The starting design is a nanobody (VHH) modelled against a DUF3892 domain-containing protein from Micromonosporaceae, with its CDR2 and the adjoining framework lying along a target strand. All structures, and all gains, losses and ties described here, are computed rather than measured.

Target: MSVTTRQDQMVDPTPATDKKNVESAVVEGRTLELRVGNINGVQHVWTRLTEPKPGDVIWIERTTDGGAHWKAFGKRTITAGGRNYTDALRTDPSDQVRMRAHTDLKDGDAYQTAPF

Starting design: DVQLVESGGGLVQPGGSLRLSCAASGRTFSSYNMGWFRQAPGKEREFIGAINKSDGKKYYALSEYGRFTISRDNSKNTLYLQMNSLRPEDTAVYYCAASRGSPDNMSGPYDYWGQGTLVTVSS

Modelled complex:
């Protein structure tokens, strides 16, 4: 039985420092963001959706094989007054490890950012 | 299994529009998730967007945000890609793809692929 690796562990990005968007786009009145920041000295990324509607879903995807396969992490349905961002995944310096933000809008379409 | 044939590619000037079609034959078209991809020479195949078989929900990659629209017509067993405001970097072979599964990610993997249609954007 495998255990979750350190790279698969998600952490709360709320206390992250030096937060910024590495990808961002306005889609159907929301802003889909791939956020980056530092948590305990380690760079992490997560998905945020600004101006969401209740029922909008967000998650982050990661590839470890240069984009051949993508795995979803941290899926969250946004509630009224609730958190509008996912937990975070640590990045990797390898160009084989990339991430992208995802949203599935309750009364709209679904979108993904370019990978980082 | 299903057979997919893309059409509608060709030479177009920058700023122009094209509508690509993907005709499906074999199994019932409506039982597949359908997607569009493209591949420029020397580059990785790139996801453009997809339509979920169950609810018709569309999934888009944002690199072409606002310029490309996917639709399907189940009565004609045809998937469409409307491409507007075309740019030289849109030059690629465009592929449609189909999957019967319920993948976690609508960007892949797909089981069935067409042979592709070439789109060239050049003045």
């Amino acid at each position: 039985m495998s255990v979750t690796t350190r790279q698969d562990q998600m952490v709360d990005p709320t206390p992250a420092t030096d937060k910024k968007n590495v990808e961002s786009a306005v889609v159907e009145g929301r802003t889909l963001e791939l956020r980056v920041g530092n948590i305990n000295g380690v760079q992490h990324v997560w998905t945020r959706l600004t101006e969401p509607k209740p029922g909008d879903v967000i998650w982050i995807e990661r590839t470890t094989d240069g984009g051949a396969h993508w795995k979803a992490f941290g899926k969250r349905t946004i509630t009224a007054g609730g958190r509008n961002y996912t937990d975070a995944l640590r990045t990797d310096p390898s160009d084989q490890v990339r991430m992208r933000a995802h949203t599935d809008l309750k009364d709209g379409d679904a979108y993904q950012t370019a990978p980082f | 299994d299903v057979q997919l044939v893309e059409s509608g590619g060709g030479l177009v000037q920058p700023g122009g529009s094209l509508r690509l079609s993907c005709a499906a034959s074999g199994r019932t078209f409506s039982s597949y998730n359908m997607g569009w991809f493209r591949q420029a020479p020397g580059k990785e195949r790139e996801f453009i967007g997809a339509i979920n078989k169950s609810d018709g929900k569309k999934y888009y990659a944002l690199s072409e945000y606002g310029r490309f629209t996917i639709s399907r017509d189940n009565s004609k067993n045809t998937l469409y890609l409307q491409m507007n405001s075309l740019r030289p970097e849109d030059t690629a072979v465009y592929y449609c793809a189909a999957s019967r599964g319920s993948p976690d990610n609508m960007s892949g993997p797909y089981d069935y692929w067409g042979q592709g249609t070439l789109v060239t954007v050049s003045s």

Numbering is sequential along each chain and follows no antibody scheme. Binder K58, Y60 and L62 pair backbone to backbone with target A110 and Q112, while binder K57 forms a salt bridge with target D104. Binder F47, Y59 and Y65 add packing. From CDR3, N105 and S107 hydrogen-bond to target E61 and R100, respectively. Each design below is made from and compared with the best so far, called the parent.

## Design 1: N105Y

N105Y, in CDR3, is predicted to be harmless but brings no gain, so it is not kept. The tyrosine gives up the hydrogen bond to target E61, instead packing against target W70 and bonding to its backbone, apparently an even exchange.

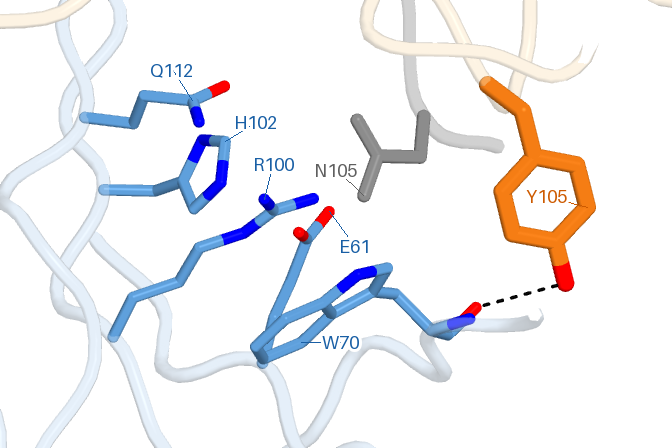
N105Y near target E61 and W70, with the old side chain gray, the new one orange and target residues blue. Dashes in these pictures mark polar contacts in a single prediction; the text goes by what most predictions agree on, which may be fewer bonds.

## Design 2: K57H/K58L

Predicted binding is far weaker with K57H/K58L in CDR2. In the parent, both lysines lie against target D109, and K57 also bonds to target D104 and the backbone of L105 and G108. The variant cannot be placed reliably. Losing two positive charges beside two aspartates is a plausible cause, though neither mutation is isolated.

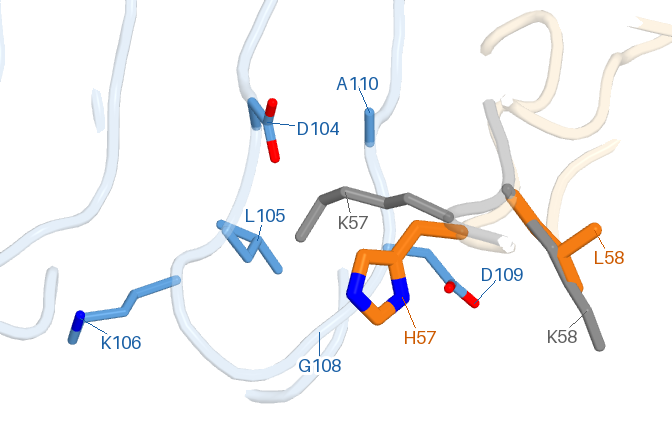
K57H/K58L laid onto the parent's pose, beside target D104 and D109.

## Design 3: N105R

N105R scores level with the parent and is set aside. The hydrogen bond to target E61 disappears and the arginine only grazes target W70, suggesting that this bond is dispensable here.

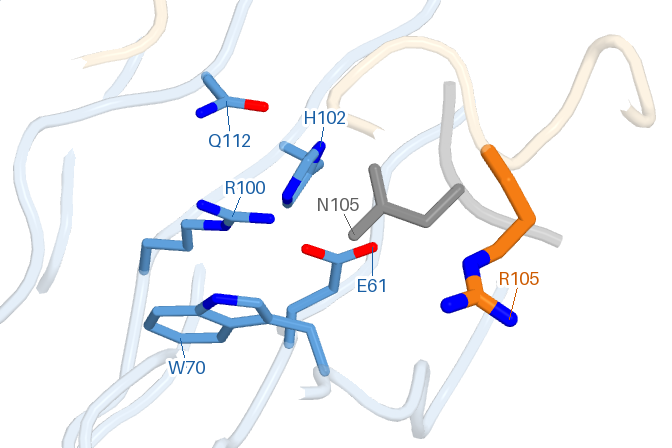
N105R with target E61, W70 and R100.

## Design 4: N105Q/S107V

The CDR3 pair N105Q/S107V is disfavored by the calculation. Glutamine finds no lasting partner, and valine, lacking serine's hydroxyl, merely brushes target R100 and Q112. Both original hydrogen bonds are gone. Since other replacements of binder N105 are tolerated, the lost bond from S107 to target R100 is the likelier cause.

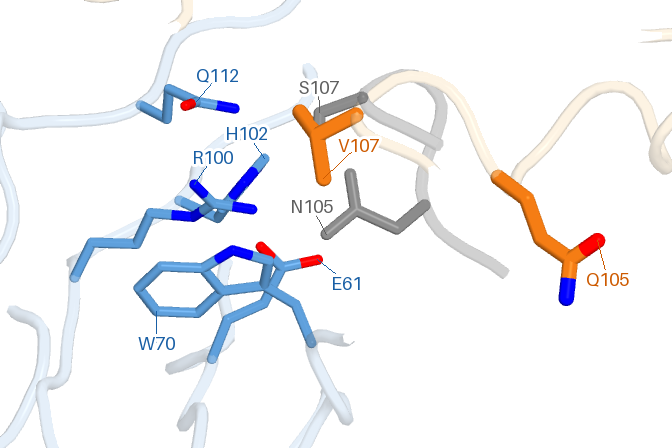
N105Q/S107V with target E61, R100 and Q112.

## Design 5: S54D

S54D leaves predicted binding about the same and is not retained. Neither serine nor aspartate at this CDR2 position keeps contact with the target.

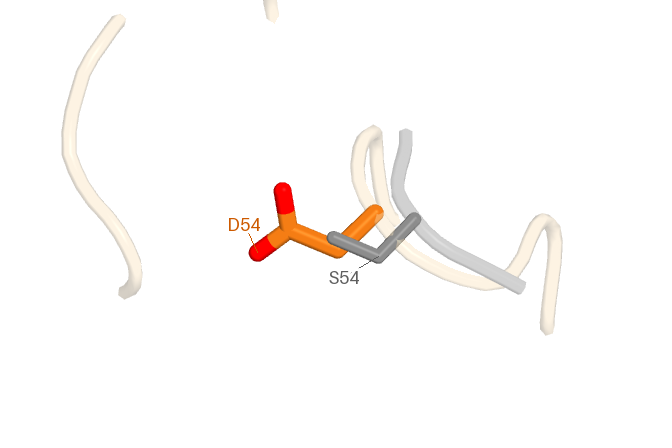
S54D, with no target residue near enough to draw.

## Design 6: K58A

K58A is predicted to weaken binding greatly. Alanine removes the long, positive side chain that rests on target D109, and no dependable pose emerges. Alanine could in principle still make the backbone bond to target A110, so the loss points to the side chain.

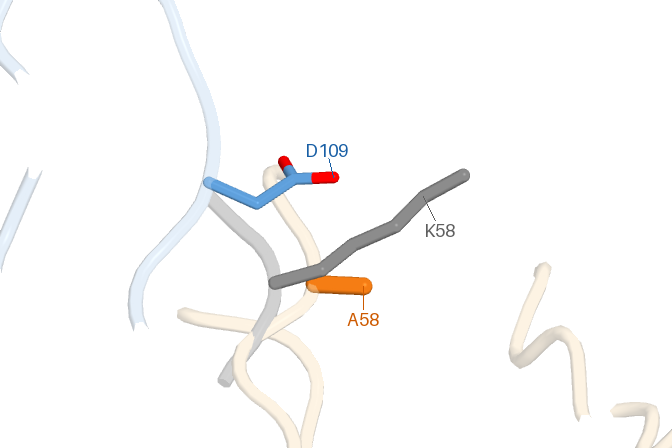
K58A laid onto the parent's pose, beside target D109.

## Design 7: K58W

K58W scores far below the parent. Where lysine meets target D109 and A110, the tryptophan variant's placement is too uncertain to assign contacts. With both small and bulky neutral residues disfavored, the position seems to need charge or flexible reach.

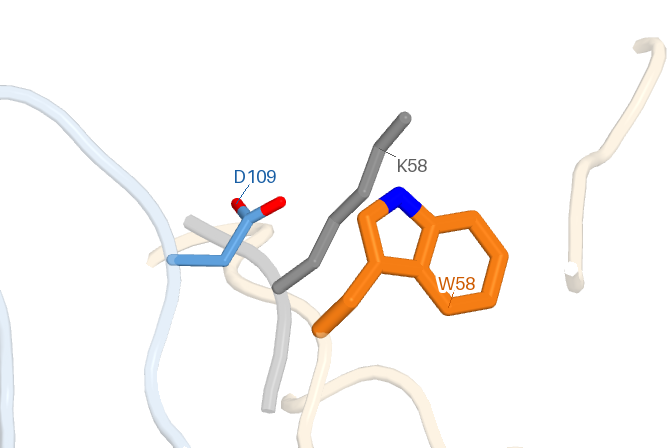
K58W beside target D109.

## Design 8: K57T/N105R

K57T/N105R is predicted to be very harmful, and the binding geometry becomes uncertain. Threonine lacks the charge and length with which lysine engages target D104 and the backbone of L105 and G108. Because N105R alone is neutral, K57T probably accounts for the loss.

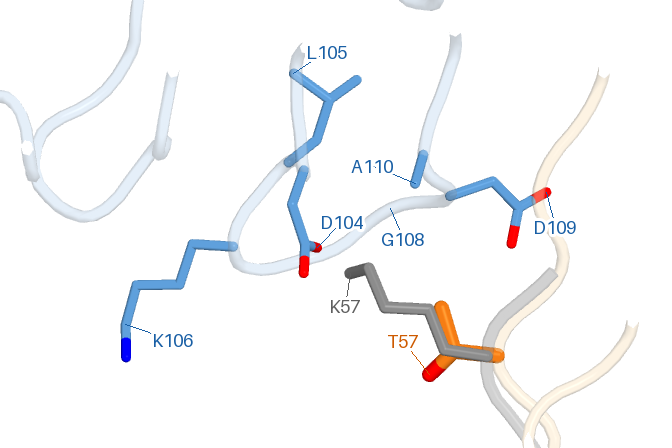
K57T laid onto the parent's pose, near target D104, L105 and G108.

## Design 9: K58R

K58R is predicted to strengthen binding, and this design becomes the parent. Arginine preserves the packing against target D109 and the backbone bond to A110, and adds a salt bridge with D109. Its longer reach and broad guanidinium group probably engage the carboxylate better than lysine's amine does. Elsewhere, binder L62 loses contact with target V27.

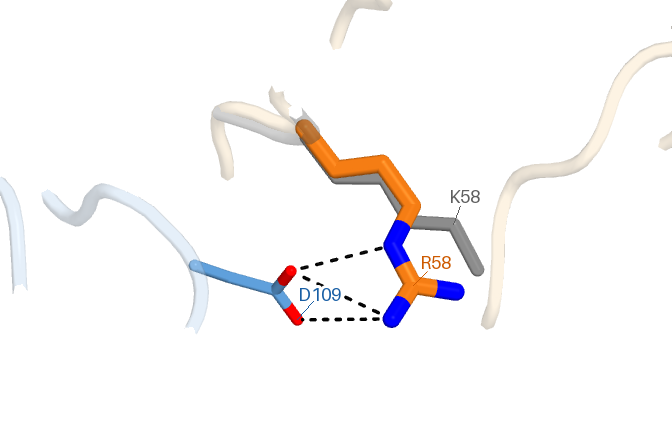
K58R beside target D109.

## Design 10: D104E

D104E, in the binder's CDR3, is neutral in the calculation and is not kept. The aspartate only skims target E61 and W70, and the longer glutamate settles on no partner. Binder Y65 also loses its packing against target V26, at no evident cost.

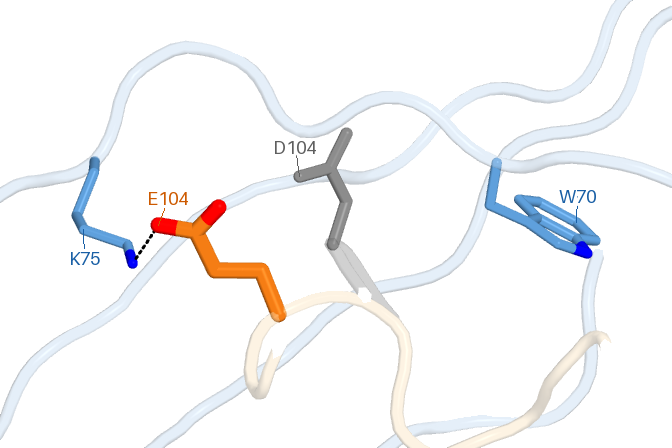
Binder D104E with target W70 and K75.

## Design 11: N105S

Predicted binding is stronger with N105S, which joins K58R in the parent. Before this mutation, the asparagine rests against target E61 and hydrogen-bonds to R100. Serine bonds to both, and binder P109 gains packing against target H69. A compact hydroxyl group may fit this charged pair better and let the loop settle.

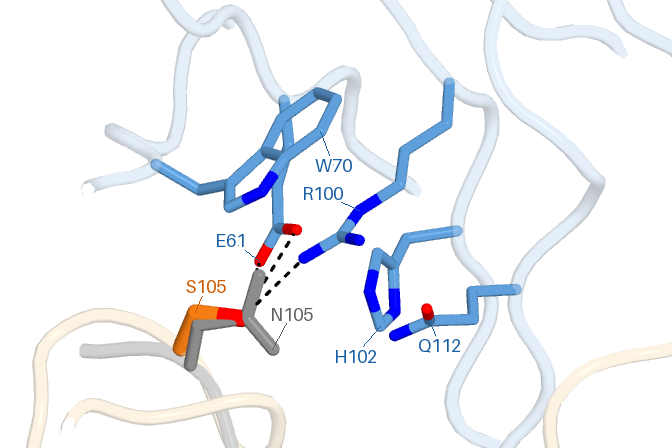
N105S with target E61 and R100.

## Design 12: R58L/Y59W

R58L/Y59W, in CDR2, scores below the parent. Leucine retains the packing against target D109 and the backbone bond to A110 but cannot form the salt bridge. The new tryptophan keeps tyrosine's contact with target A110 and also reaches the target's W59 and H102. This wider packing apparently does not repay the lost charge, although the two effects are not separated.

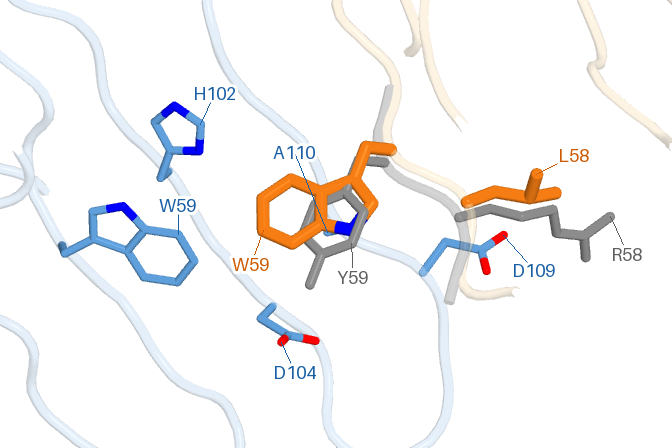
R58L/Y59W with target W59, H102, D109 and A110.

## Design 13: G108D

G108D, in the binder's CDR3, is predicted to be harmful. Neither residue holds a contact with the target, yet binder S105 loses its bonds to target E61 and R100, while binder S107 gains one to E61. The effect looks indirect, perhaps because replacing a flexible glycine reshapes the loop.

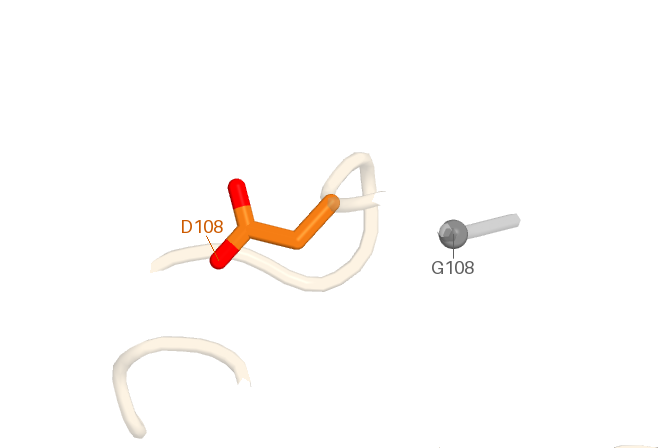
Binder G108D, with no target residue near enough to draw.

## Design 14: R58H/Y59V

The calculation strongly disfavors R58H/Y59V. Histidine hydrogen-bonds to target D109, but it is usually uncharged and the salt bridge is lost. Valine still touches target A110. Elsewhere, binder Y60 parts from target D109, and binder S105 from target E61 and R100. The pair thus seems to disturb the framework and CDR3 contacts too, with neither mutation separately accountable.

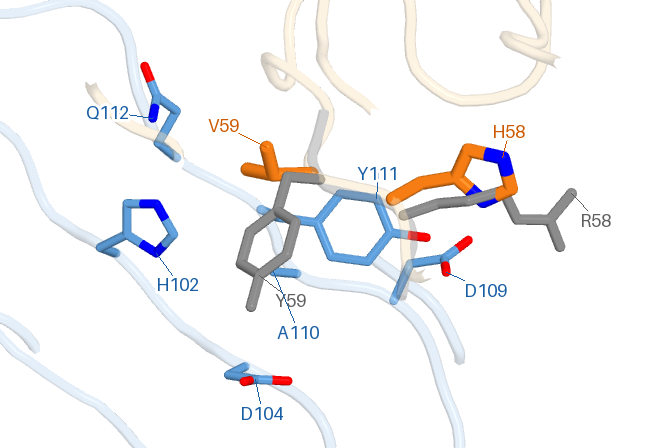
R58H/Y59V with target H102, D109 and A110.

## Design 15: D104E/G108D

D104E/G108D in the binder is predicted to be helpful, and both mutations are carried forward. Two positions with little or no contact now engage the target: E104 packs against target K71 and bonds to the backbone of A72, while D108 packs against target H69 and bonds to the backbone of W70. Binder Y59 and A61 gain packing against target H102 and Q112, respectively, although binder S105 loses its bond to target E61.

Alone, D104E is neutral (in an earlier parent) and G108D is disfavored. The gain therefore appears cooperative, possibly through a loop arrangement that lets both carboxylates accept hydrogen bonds from the target backbone.

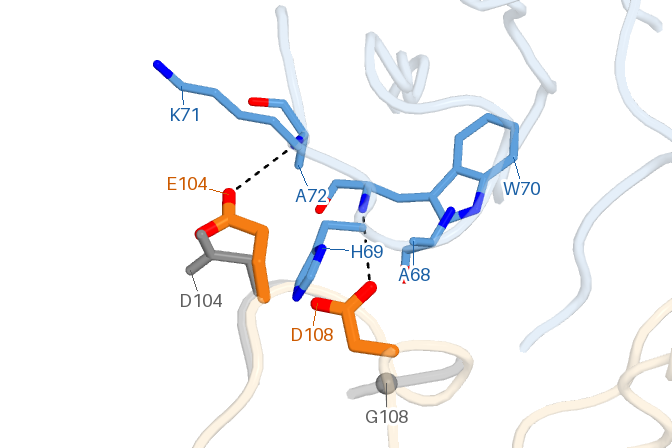
Binder D104E/G108D with target H69, W70, K71 and A72.

## Design 16: S107Y

With S107Y, predicted binding is much weaker, and the parent stands. Tyrosine trades serine's hydrogen bond to target R100 for packing against target W59, E61 and H102. Meanwhile, binder E104 loses its hold on target K71 and A72, and binder A61 leaves target Q112. The large ring probably makes room for itself at the expense of these other contacts.

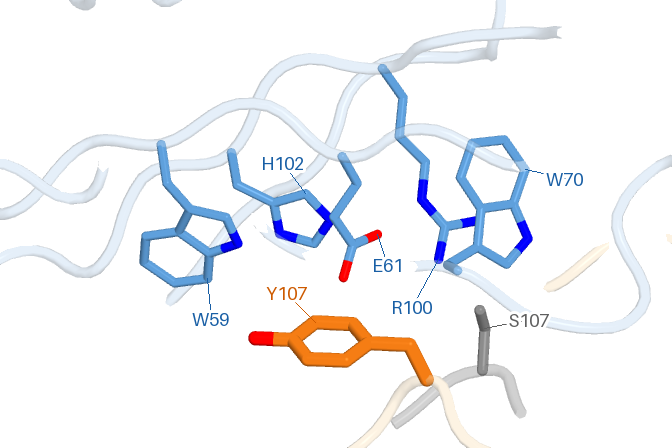
S107Y with target W59, E61, R100 and H102.

## The resulting interface

The best overall is design 15, which carries K58R/D104E/N105S/G108D. It scores far above the starting design, and its interface is predicted with confidence.

Final design: DVQLVESGGGLVQPGGSLRLSCAASGRTFSSYNMGWFRQAPGKEREFIGAINKSDGKRYYALSEYGRFTISRDNSKNTLYLQMNSLRPEDTAVYYCAASRGSPESMSDPYDYWGQGTLVTVSS

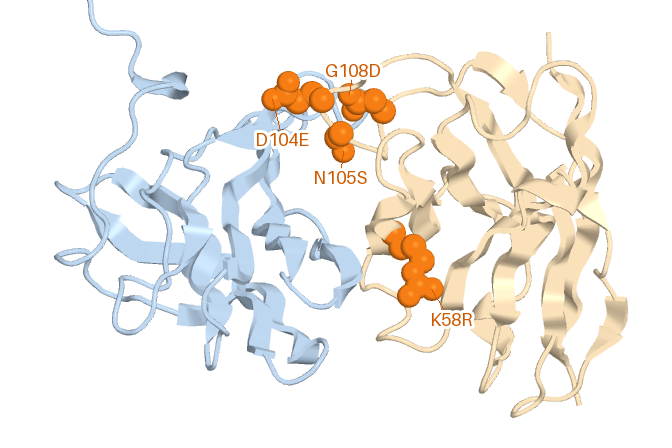
The whole final complex, with the target pale blue, the binder pale orange and side chains that differ from the start as orange spheres.

Against this target, the predictions favor a binder whose positions 58, 60 and 62 pair with the backbone of target A110 and Q112, supported by packing from binder F47, Y59, Y60, A61 and L62. Beside this pairing they favor long, positive side chains: lysine at 57 for target D104 and arginine at 58 for target D109. Every design that removes either charge is disfavored.

In CDR3, the predictions favor serines at 105 and 107 for hydrogen bonding to target R100, with 105 the more tolerant of substitution. They also favor glutamate at 104 together with aspartate at 108, reaching the target stretch from H69 to A72. They argue against introducing that aspartate alone, and against a bulky or probably a nonpolar residue at 107, even where it offers more packing.